# Fitting a minibinder to the PRELI/MSF1 domain of SEC14-like protein 5

The site on the PRELI/MSF1 domain of human SEC14-like protein 5 poses a problem of mixed chemistry. Aliphatic and aromatic side chains line much of it, but charged and polar groups lie among them. A binder must cover the greasy surface while coping with groups that are costly to strip of water.

Target sequence: VQRYQSPVRVYKYPFELVMAAYEKRFPTCPQIPVFLGSEVLRESRSPDGAVHVVERSCRLRVDAPRLLRKIAGVEHVVFVQTNILNWKERTLLIEAHNETFANRVVVNEHCSYTVHPENEDWTCFEQSASLDIRSFFGFENALEKIAMKQYTANVKRGKEVIEHYLNELISQGT

The starting minibinder has 66 residues in three helices, and the third helix supplies most of the interface.

Starting sequence: NKKYRTIQRVLKTFSENFDNNEERDELVEEVEEEDDVDDDDKRKIFLVIFVLYLARAVSLYSMLLQ

Folding the sequences together gives this model.
Amino acid sequence: VQRYQSPVRVYKYPFELVMAAYEKRFPTCPQIPVFLGSEVLRESRSPDGAVHVVERSCRLRVDAPRLLRKIAGVEHVVFVQTNILNWKERTLLIEAHNETFANRVVVNEHCSYTVHPENEDWTCFEQSASLDIRSFFGFENALEKIAMKQYTANVKRGKEVIEHYLNELISQGT
Amino acid sequence: NKKYRTIQRVLKTFSENFDNNEERDELVEEVEEEDDVDDDDKRKIFLVIFVLYLARAVSLYSMLLQ
Repeated sequence: VQRYQSPVRVYKYPFELVMAAYEKRFPTCPQIPVFLGSEVLRESRSPDGAVHVVERSCRLRVDAPRLLRKIAGVEHVVFVQTNILNWKERTLLIEAHNETFANRVVVNEHCSYTVHPENEDWTCFEQSASLDIRSFFGFENALEKIAMKQYTANVKRGKEVIEHYLNELISQGT
Repeated sequence: NKKYRTIQRVLKTFSENFDNNEERDELVEEVEEEDDVDDDDKRKIFLVIFVLYLARAVSLYSMLLQ
């Protein structure tokens, strides 16, 4: 099993604006072409309205040759993402895991958005993940390491998406 | 054996060429055309290759969380 923990990333914007930008990627996000779309599976709110929980299925295109998709029996990957947004505490907690191919590949991701401890107008982001590859003929550890290297590289690019929507919101006079 | 050596070559290619779809697709073609690897071993090699493509999709999904 390979594990990843990000350093803290700081967005110099208030939590509420960051959450507005975060929501722009659903149900679809052109900035992530492999993201085919999402559906809300469950949604609930606490009685006082402060806590909003949303569970979504998110579908991803796998750009493998057709031969390989047929051999694996996989055309798309589905992740289930749960967002726990607390407006009173000003936190967003995110859990995600794959449903597709889970007998062989198990991915678990956790993220948090919180208010910066020294500046209430700034938002902190952290991300962690685990990757467990099973039953791959003795190559499980090698595959996990290669996948984690690519995962780590793309995580560093992830701020581009939310910054795109932040800039969009700011240009609209918000 | 040849299966093991082929898988090691696949892992090296993907480790070095994360963003080059043409080189990855060429590798799949080369594996398909191997005459001296039986079909069961080819299936295993293809599953290994598929996981590397799956891992790319997973890594791009991580951008959705940010």

Every structure and outcome here comes from computation, with no laboratory measurement behind it. Each step makes replacements in the parent, meaning the best design so far, and is compared with it.

## Step 1: R56A/Y61N

Q: What follows when R56A/Y61N shortens two side chains on helix 3?

A: The pair is predicted to be neutral, so the parent stays. Asn61 gives up the tyrosine's hydrogen bond to target Gln81 and some packing, but bonds to target Glu109, perhaps in compensation. Ala56 still engages target Gln150, now through its backbone.

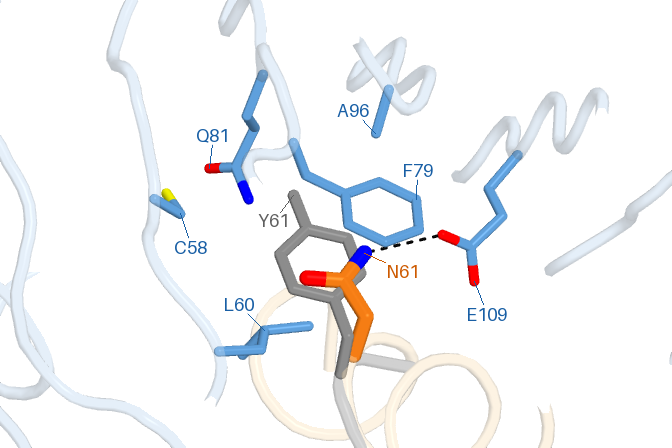
Y61N, with the old side chain gray, the new one orange, and target residues including Phe79, Gln81 and Glu109 blue. Only one of the repeated predictions is pictured each time, with dashes for its possible hydrogen bonds; some don't hold up in repeat predictions, and the text doesn't count them.

## Step 2: N21Q/Y61R

Q: How does the design fare with N21Q/Y61R?

A: It ranks slightly better and becomes the parent. Arg61 preserves packing against target Leu60 and Phe79 and the hydrogen bond to Gln81, while adding a salt bridge to Glu109. Charge pairing is a plausible cause, although Gln21, which now grazes target Asp63, may contribute.

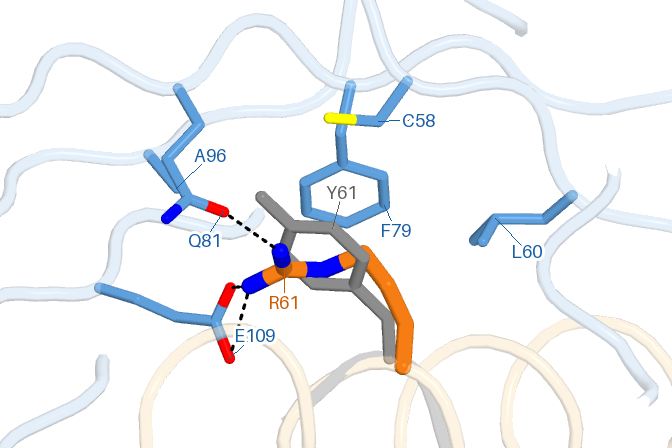
Y61R beside target Leu60, Phe79, Gln81 and Glu109.

## Step 3: I7R/L60W

Q: What do the charge and bulk of I7R/L60W do?

A: They are predicted to impair binding and are dropped. Trp60 extends beyond target Val34 to Pro33 and Arg157. Arg7 still meets target Phe139, but binder Tyr4 loses that ring. Either charge beside a nonpolar patch or the indole's size could be responsible.

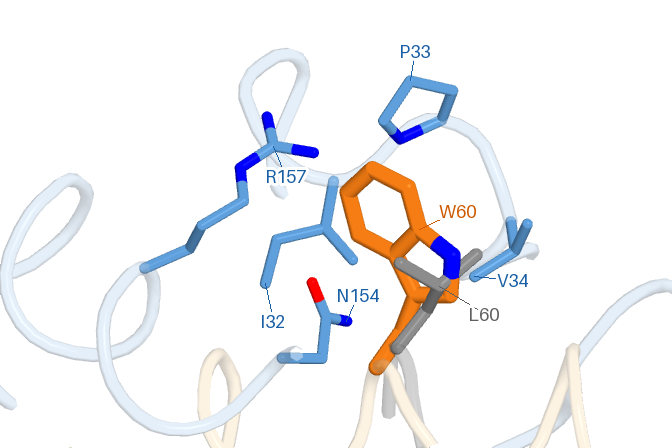
L60W near target Pro33, Val34 and Arg157.

## Step 4: K3Y/S62A

Q: What is the effect of K3Y/S62A?

A: The modelled interaction gets stronger, and both replacements are carried forward. Tyr3 brushes target Phe137 and Phe139, where lysine had no lasting contact. Ala62 rests against target Tyr151 as serine did, possibly sparing the cost of burying a hydroxyl. Their contributions cannot be separated.

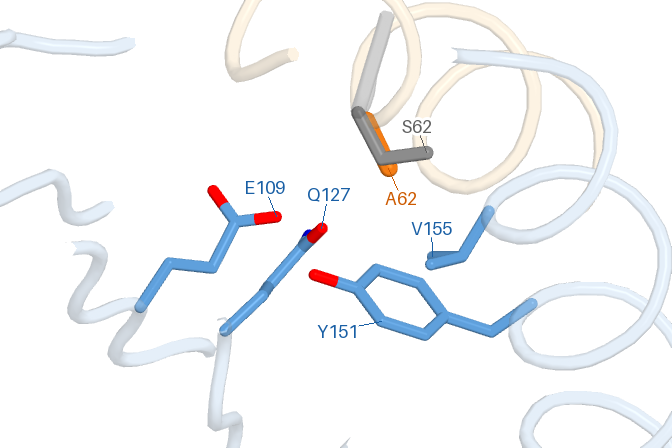
S62A with target Glu109, Gln127, Tyr151 and Val155.

## Step 5: F46G/Y53F/L54Y

Q: F46G/Y53F/L54Y redistributes the aromatic rings of helix 3; with what result?

A: The design ranks about the same and is not kept. Tyr54 adds hydrogen bonds to target Asn98 and Thr100, which leucine's side chain cannot make. Gly46 surrenders most of the packing against target Leu67, Leu68 and Ile71, and Phe53 loses Leu68. Gains and losses may cancel.

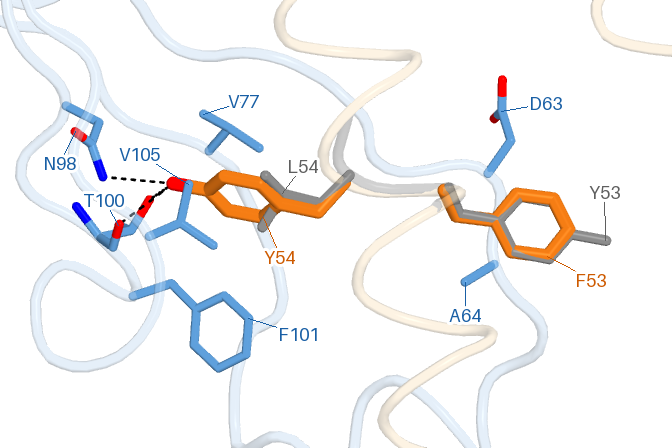
L54Y and Y53F with target Asp63, Asn98, Thr100 and Phe101.

## Step 6: V51A/Y53F

Q: Does the trimming in V51A/Y53F matter?

A: Predicted binding hardly changes, and the parent stands. Ala51 still reaches target Phe136 and Leu143, while Phe53 covers the same target residues as tyrosine: Asp63, Ala64, Pro65 and Leu68. The lost methyl groups and hydroxyl seem dispensable.

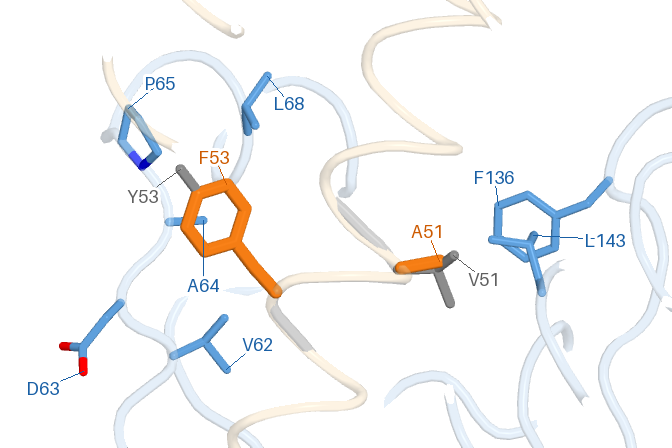
Y53F and V51A with target Pro65, Leu68, Phe136 and Leu143.

## Step 7: I7V/A55G

Q: What happens when I7V/A55G removes a carbon at each position?

A: This is predicted to diminish binding, so it is discarded. Val7 retains target Phe139, but Gly55 only skims Ala147, against which alanine sat snugly. Binder Val58 also loses target Tyr151. Glycine may loosen the helix in this setting, though neither replacement is tested alone.

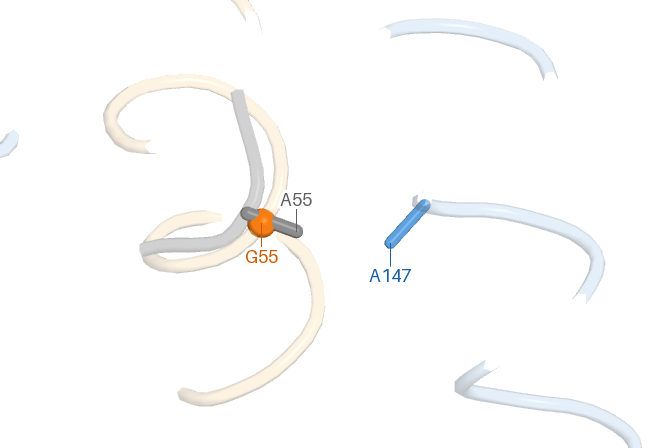
A55G opposite target Ala147.

## Step 8: V51A/Y53F/A55G

Q: How does the combination V51A/Y53F/A55G compare?

A: It ranks about level with the parent, which is retained. Ala51 and Phe53 keep their predecessors' partners, and Gly55 again has little hold on target Ala147. Glycine is therefore not always costly here, and the contacts do not explain the difference from step 7.

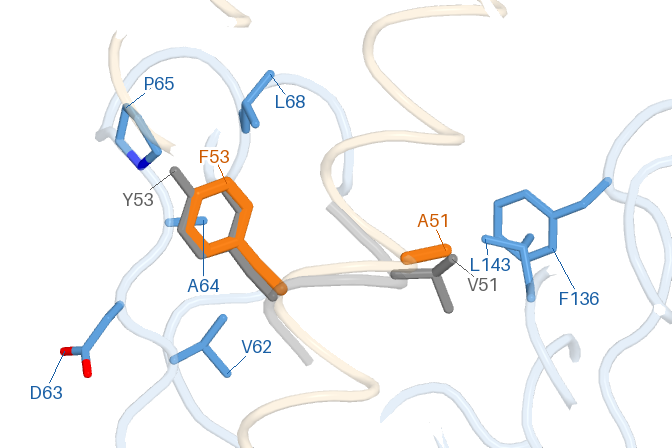
Y53F and V51A near target Asp63, Ala64, Phe136 and Leu143.

## Step 9: V48I/V51A/L54Y

Q: What comes of V48I/V51A/L54Y?

A: It is predicted to boost binding slightly, and all three replacements are adopted. Tyr54 keeps leucine's contacts with target Val77 and Phe101, adds Val74 and Val105, and hydrogen-bonds to Asn98 and Thr100. Ile48 settles against target Phe137 and Phe139, whereas valine made only glancing contacts. Ala51 loses target Leu143. Tyrosine plausibly suits this partly polar pocket, now with binder Phe46 intact, but the gain belongs to the set.

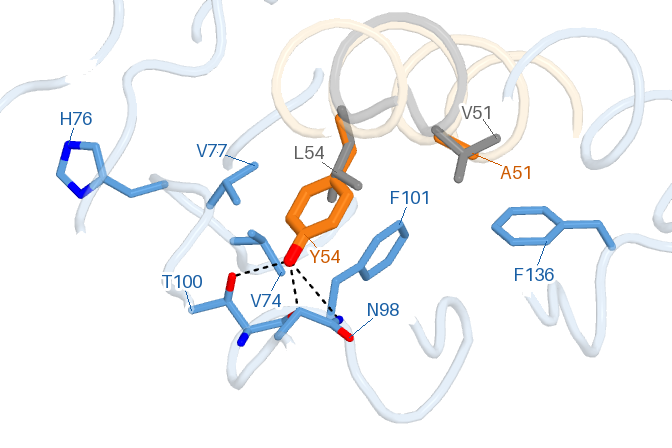
L54Y and V51A among target Val74, Asn98, Thr100, Phe101 and Phe136.

## Step 10: R24L

Q: What does R24L, on helix 2, do alone?

A: It is predicted to be slightly beneficial and joins the parent. Neither arginine nor leucine makes a persistent target contact. Binder Ser59 regains packing against target Asn154, so the effect may be indirect, but the contacts offer no clear mechanism.

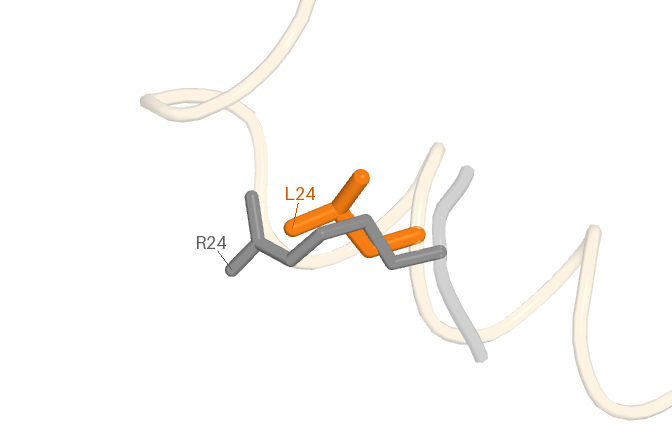
R24L, with no target residue close enough to be drawn.

## Step 11: R43E/Y53F/L60Y

Q: Where does R43E/Y53F/L60Y leave the design?

A: The modelled interaction is essentially unchanged, and the set is left out. Glu43 leans on target Ile71, which arginine only grazed. Tyr60 adds target Asn154 to its Val34 contact, and Phe53 keeps the same neighbours. The extra contact brings no evident advantage.

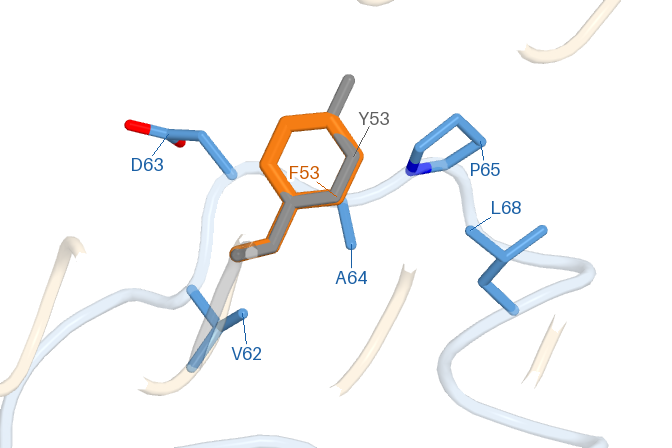
Y53F beside target Asp63, Ala64, Pro65 and Leu68.

## Step 12: A57F/Q66F

Q: How does the interface respond to the phenylalanines of A57F/Q66F?

A: The modelled interaction gets weaker, so the parent remains. Phe66 keeps the backbone bonds but loses glutamine's hydrogen bonds to target Arg9 and Tyr11. Phe57 presses on target Val62 and Asp63, while binder Tyr54 loses a bond to target Thr100. Lost polar pairing, crowding or both could explain this.

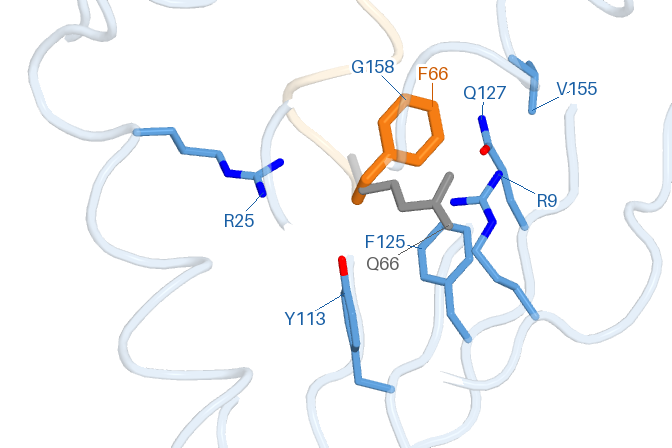
Q66F among target Arg9, Arg25, Tyr113 and Phe125.

## Step 13: I7V/Y53F/L60Y

Q: Does I7V/Y53F/L60Y shift the ranking?

A: It ranks much like the parent and is set aside. Val7 holds target Phe139 as isoleucine does, Phe53 preserves its packing, and Tyr60 again reaches target Asn154. Position 60 can evidently accommodate a ring, so aromatic character there is unlikely to explain step 3 by itself.

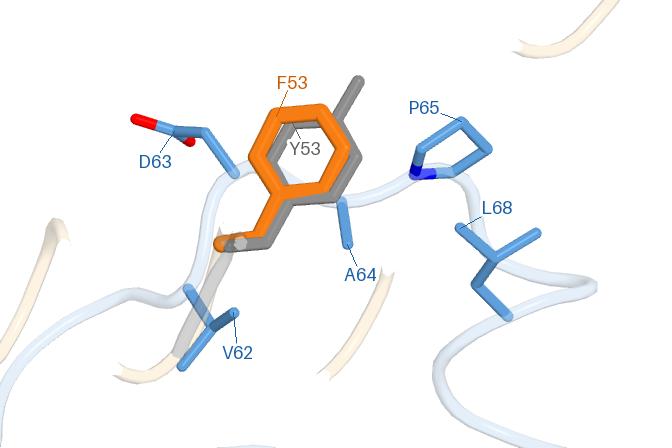
Y53F with target Val62, Asp63, Pro65 and Leu68.

## Step 14: Y3M/A51V/M63I

Q: What is the outcome of Y3M/A51V/M63I?

A: It is predicted to be neutral, and nothing is carried forward. Met3 loses tyrosine's light contacts, while Val51 adds target Phe101 and Leu143. Ile63 keeps target Ile32, Arg157 and Val161, trading Gly158 for Asn154. These positions appear to tolerate modest nonpolar exchanges.

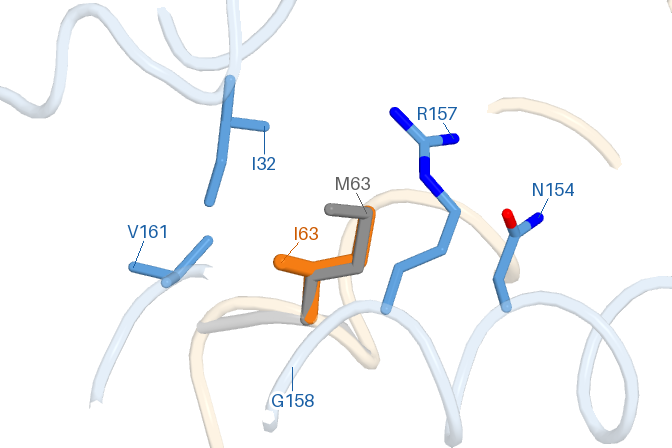
M63I near target Ile32, Asn154, Arg157 and Val161.

## Step 15: I7Y/E32W/Q66Y

Q: I7Y/E32W/Q66Y introduces three aromatic side chains; how does it fare?

A: It is predicted to be strongly deleterious and is rejected. Tyr66 still hydrogen-bonds to target Arg9 but loses Tyr11. Tyr7 stays on target Phe139 as binder Tyr4 loses it, and Trp32 settles on target Leu67 as binder Phe46 loses it. The rings may displace existing contacts, though no single replacement can be blamed.

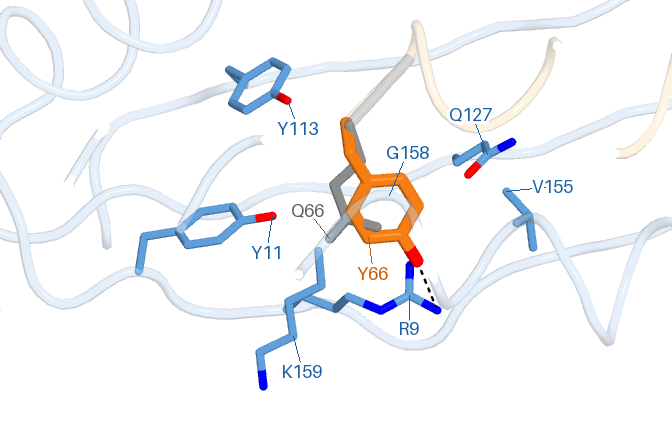
Q66Y with target Arg9, Tyr11, Tyr113 and Lys159.

## Step 16: I7V/Y53F

Q: What does I7V/Y53F do as a pair?

A: Predicted binding stays about the same, as does the choice of parent. Val7 keeps target Phe139, and Phe53 keeps the patch around target Pro65. This agrees with step 13 and suggests that Tyr60 was hiding no appreciable effect there.

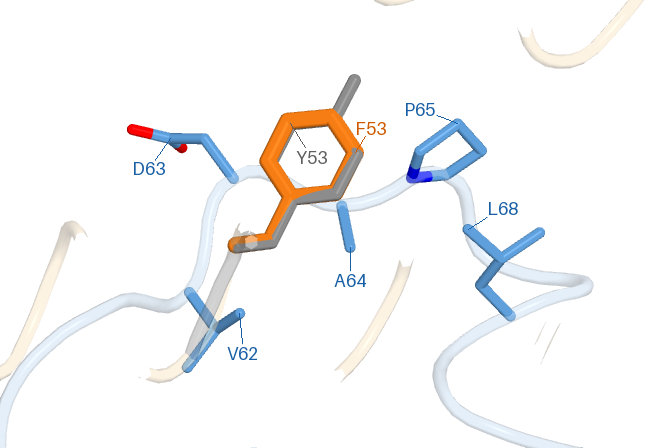
Y53F alongside target Val62, Ala64, Pro65 and Leu68.

## Step 17: K44Y/A51F/R61V

Q: What results from K44Y/A51F/R61V?

A: The design ranks worse and is not retained. Val61 still touches target Leu60 and Phe79 but forfeits the Gln81 hydrogen bond and Glu109 salt bridge. Phe51 reaches well beyond target Phe136, while binder Ser15 and Leu52 lose target Ile146. Tyr44 meets target Phe137 as lysine did. Unpartnered polar groups and overfilling are both plausible causes.

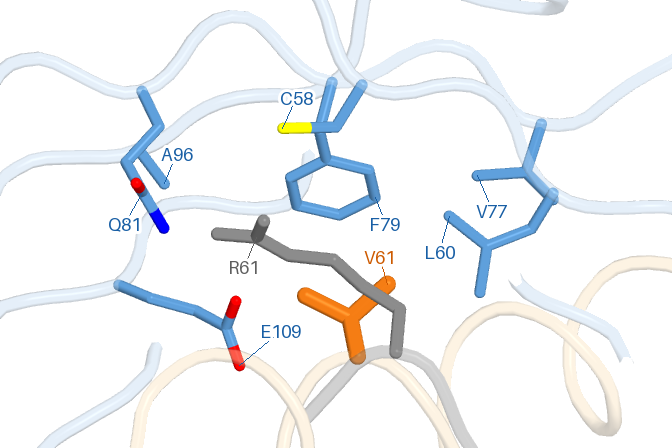
R61V beside target Leu60, Phe79, Gln81 and Glu109.

## The resulting design: K3Y/N21Q/R24L/V48I/V51A/L54Y/Y61R/S62A

The best design overall accumulates the replacements of steps 2, 4, 9 and 10. It ranks far better than the start, and its interface is predicted with confidence.

Final sequence: NKYYRTIQRVLKTFSENFDNQEELDELVEEVEEEDDVDDDDKRKIFLIIFALYYARAVSLRAMLLQ

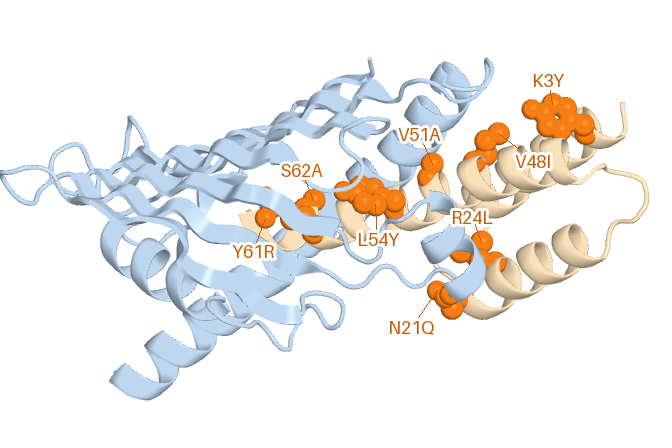
The whole final complex, with the target pale blue, the binder pale orange, and side chains that differ from the start as orange spheres.

## What this target wants from a binder

The predictions favor a largely nonpolar helix 3 with polar groups at specific points. Binder Phe46, Leu47, Phe50 and Tyr53 cover the target stretch around Leu68, with phenylalanine also acceptable at 53. Aliphatic side chains at binder positions 7, 48, 51 and 52 meet the patch formed by target Phe136, Phe137, Phe139 and Leu143. Alanine or valine serves at 51, and the best design has alanine at 55, 57 and 62.

Where the site turns polar, the favored designs supply partners: Tyr54 for target Thr100, Ser59 for target Asn154, Arg61 for target Gln81 and Glu109, and Gln66 for target Arg9 and Tyr11. The binder's C-terminal backbone also bonds to target Arg25 and Tyr113.

The cautions are less certain, because they come from combined replacements. Designs rank worse when they carry an aromatic residue at 66, valine at 61, phenylalanine at 51 or 57, tryptophan at 32 or 60, or arginine or tyrosine at 7. Glycine at 55 gives mixed results. Overall, the predictions favor close nonpolar packing that preserves polar partnerships, and disfavor bulk that displaces established contacts.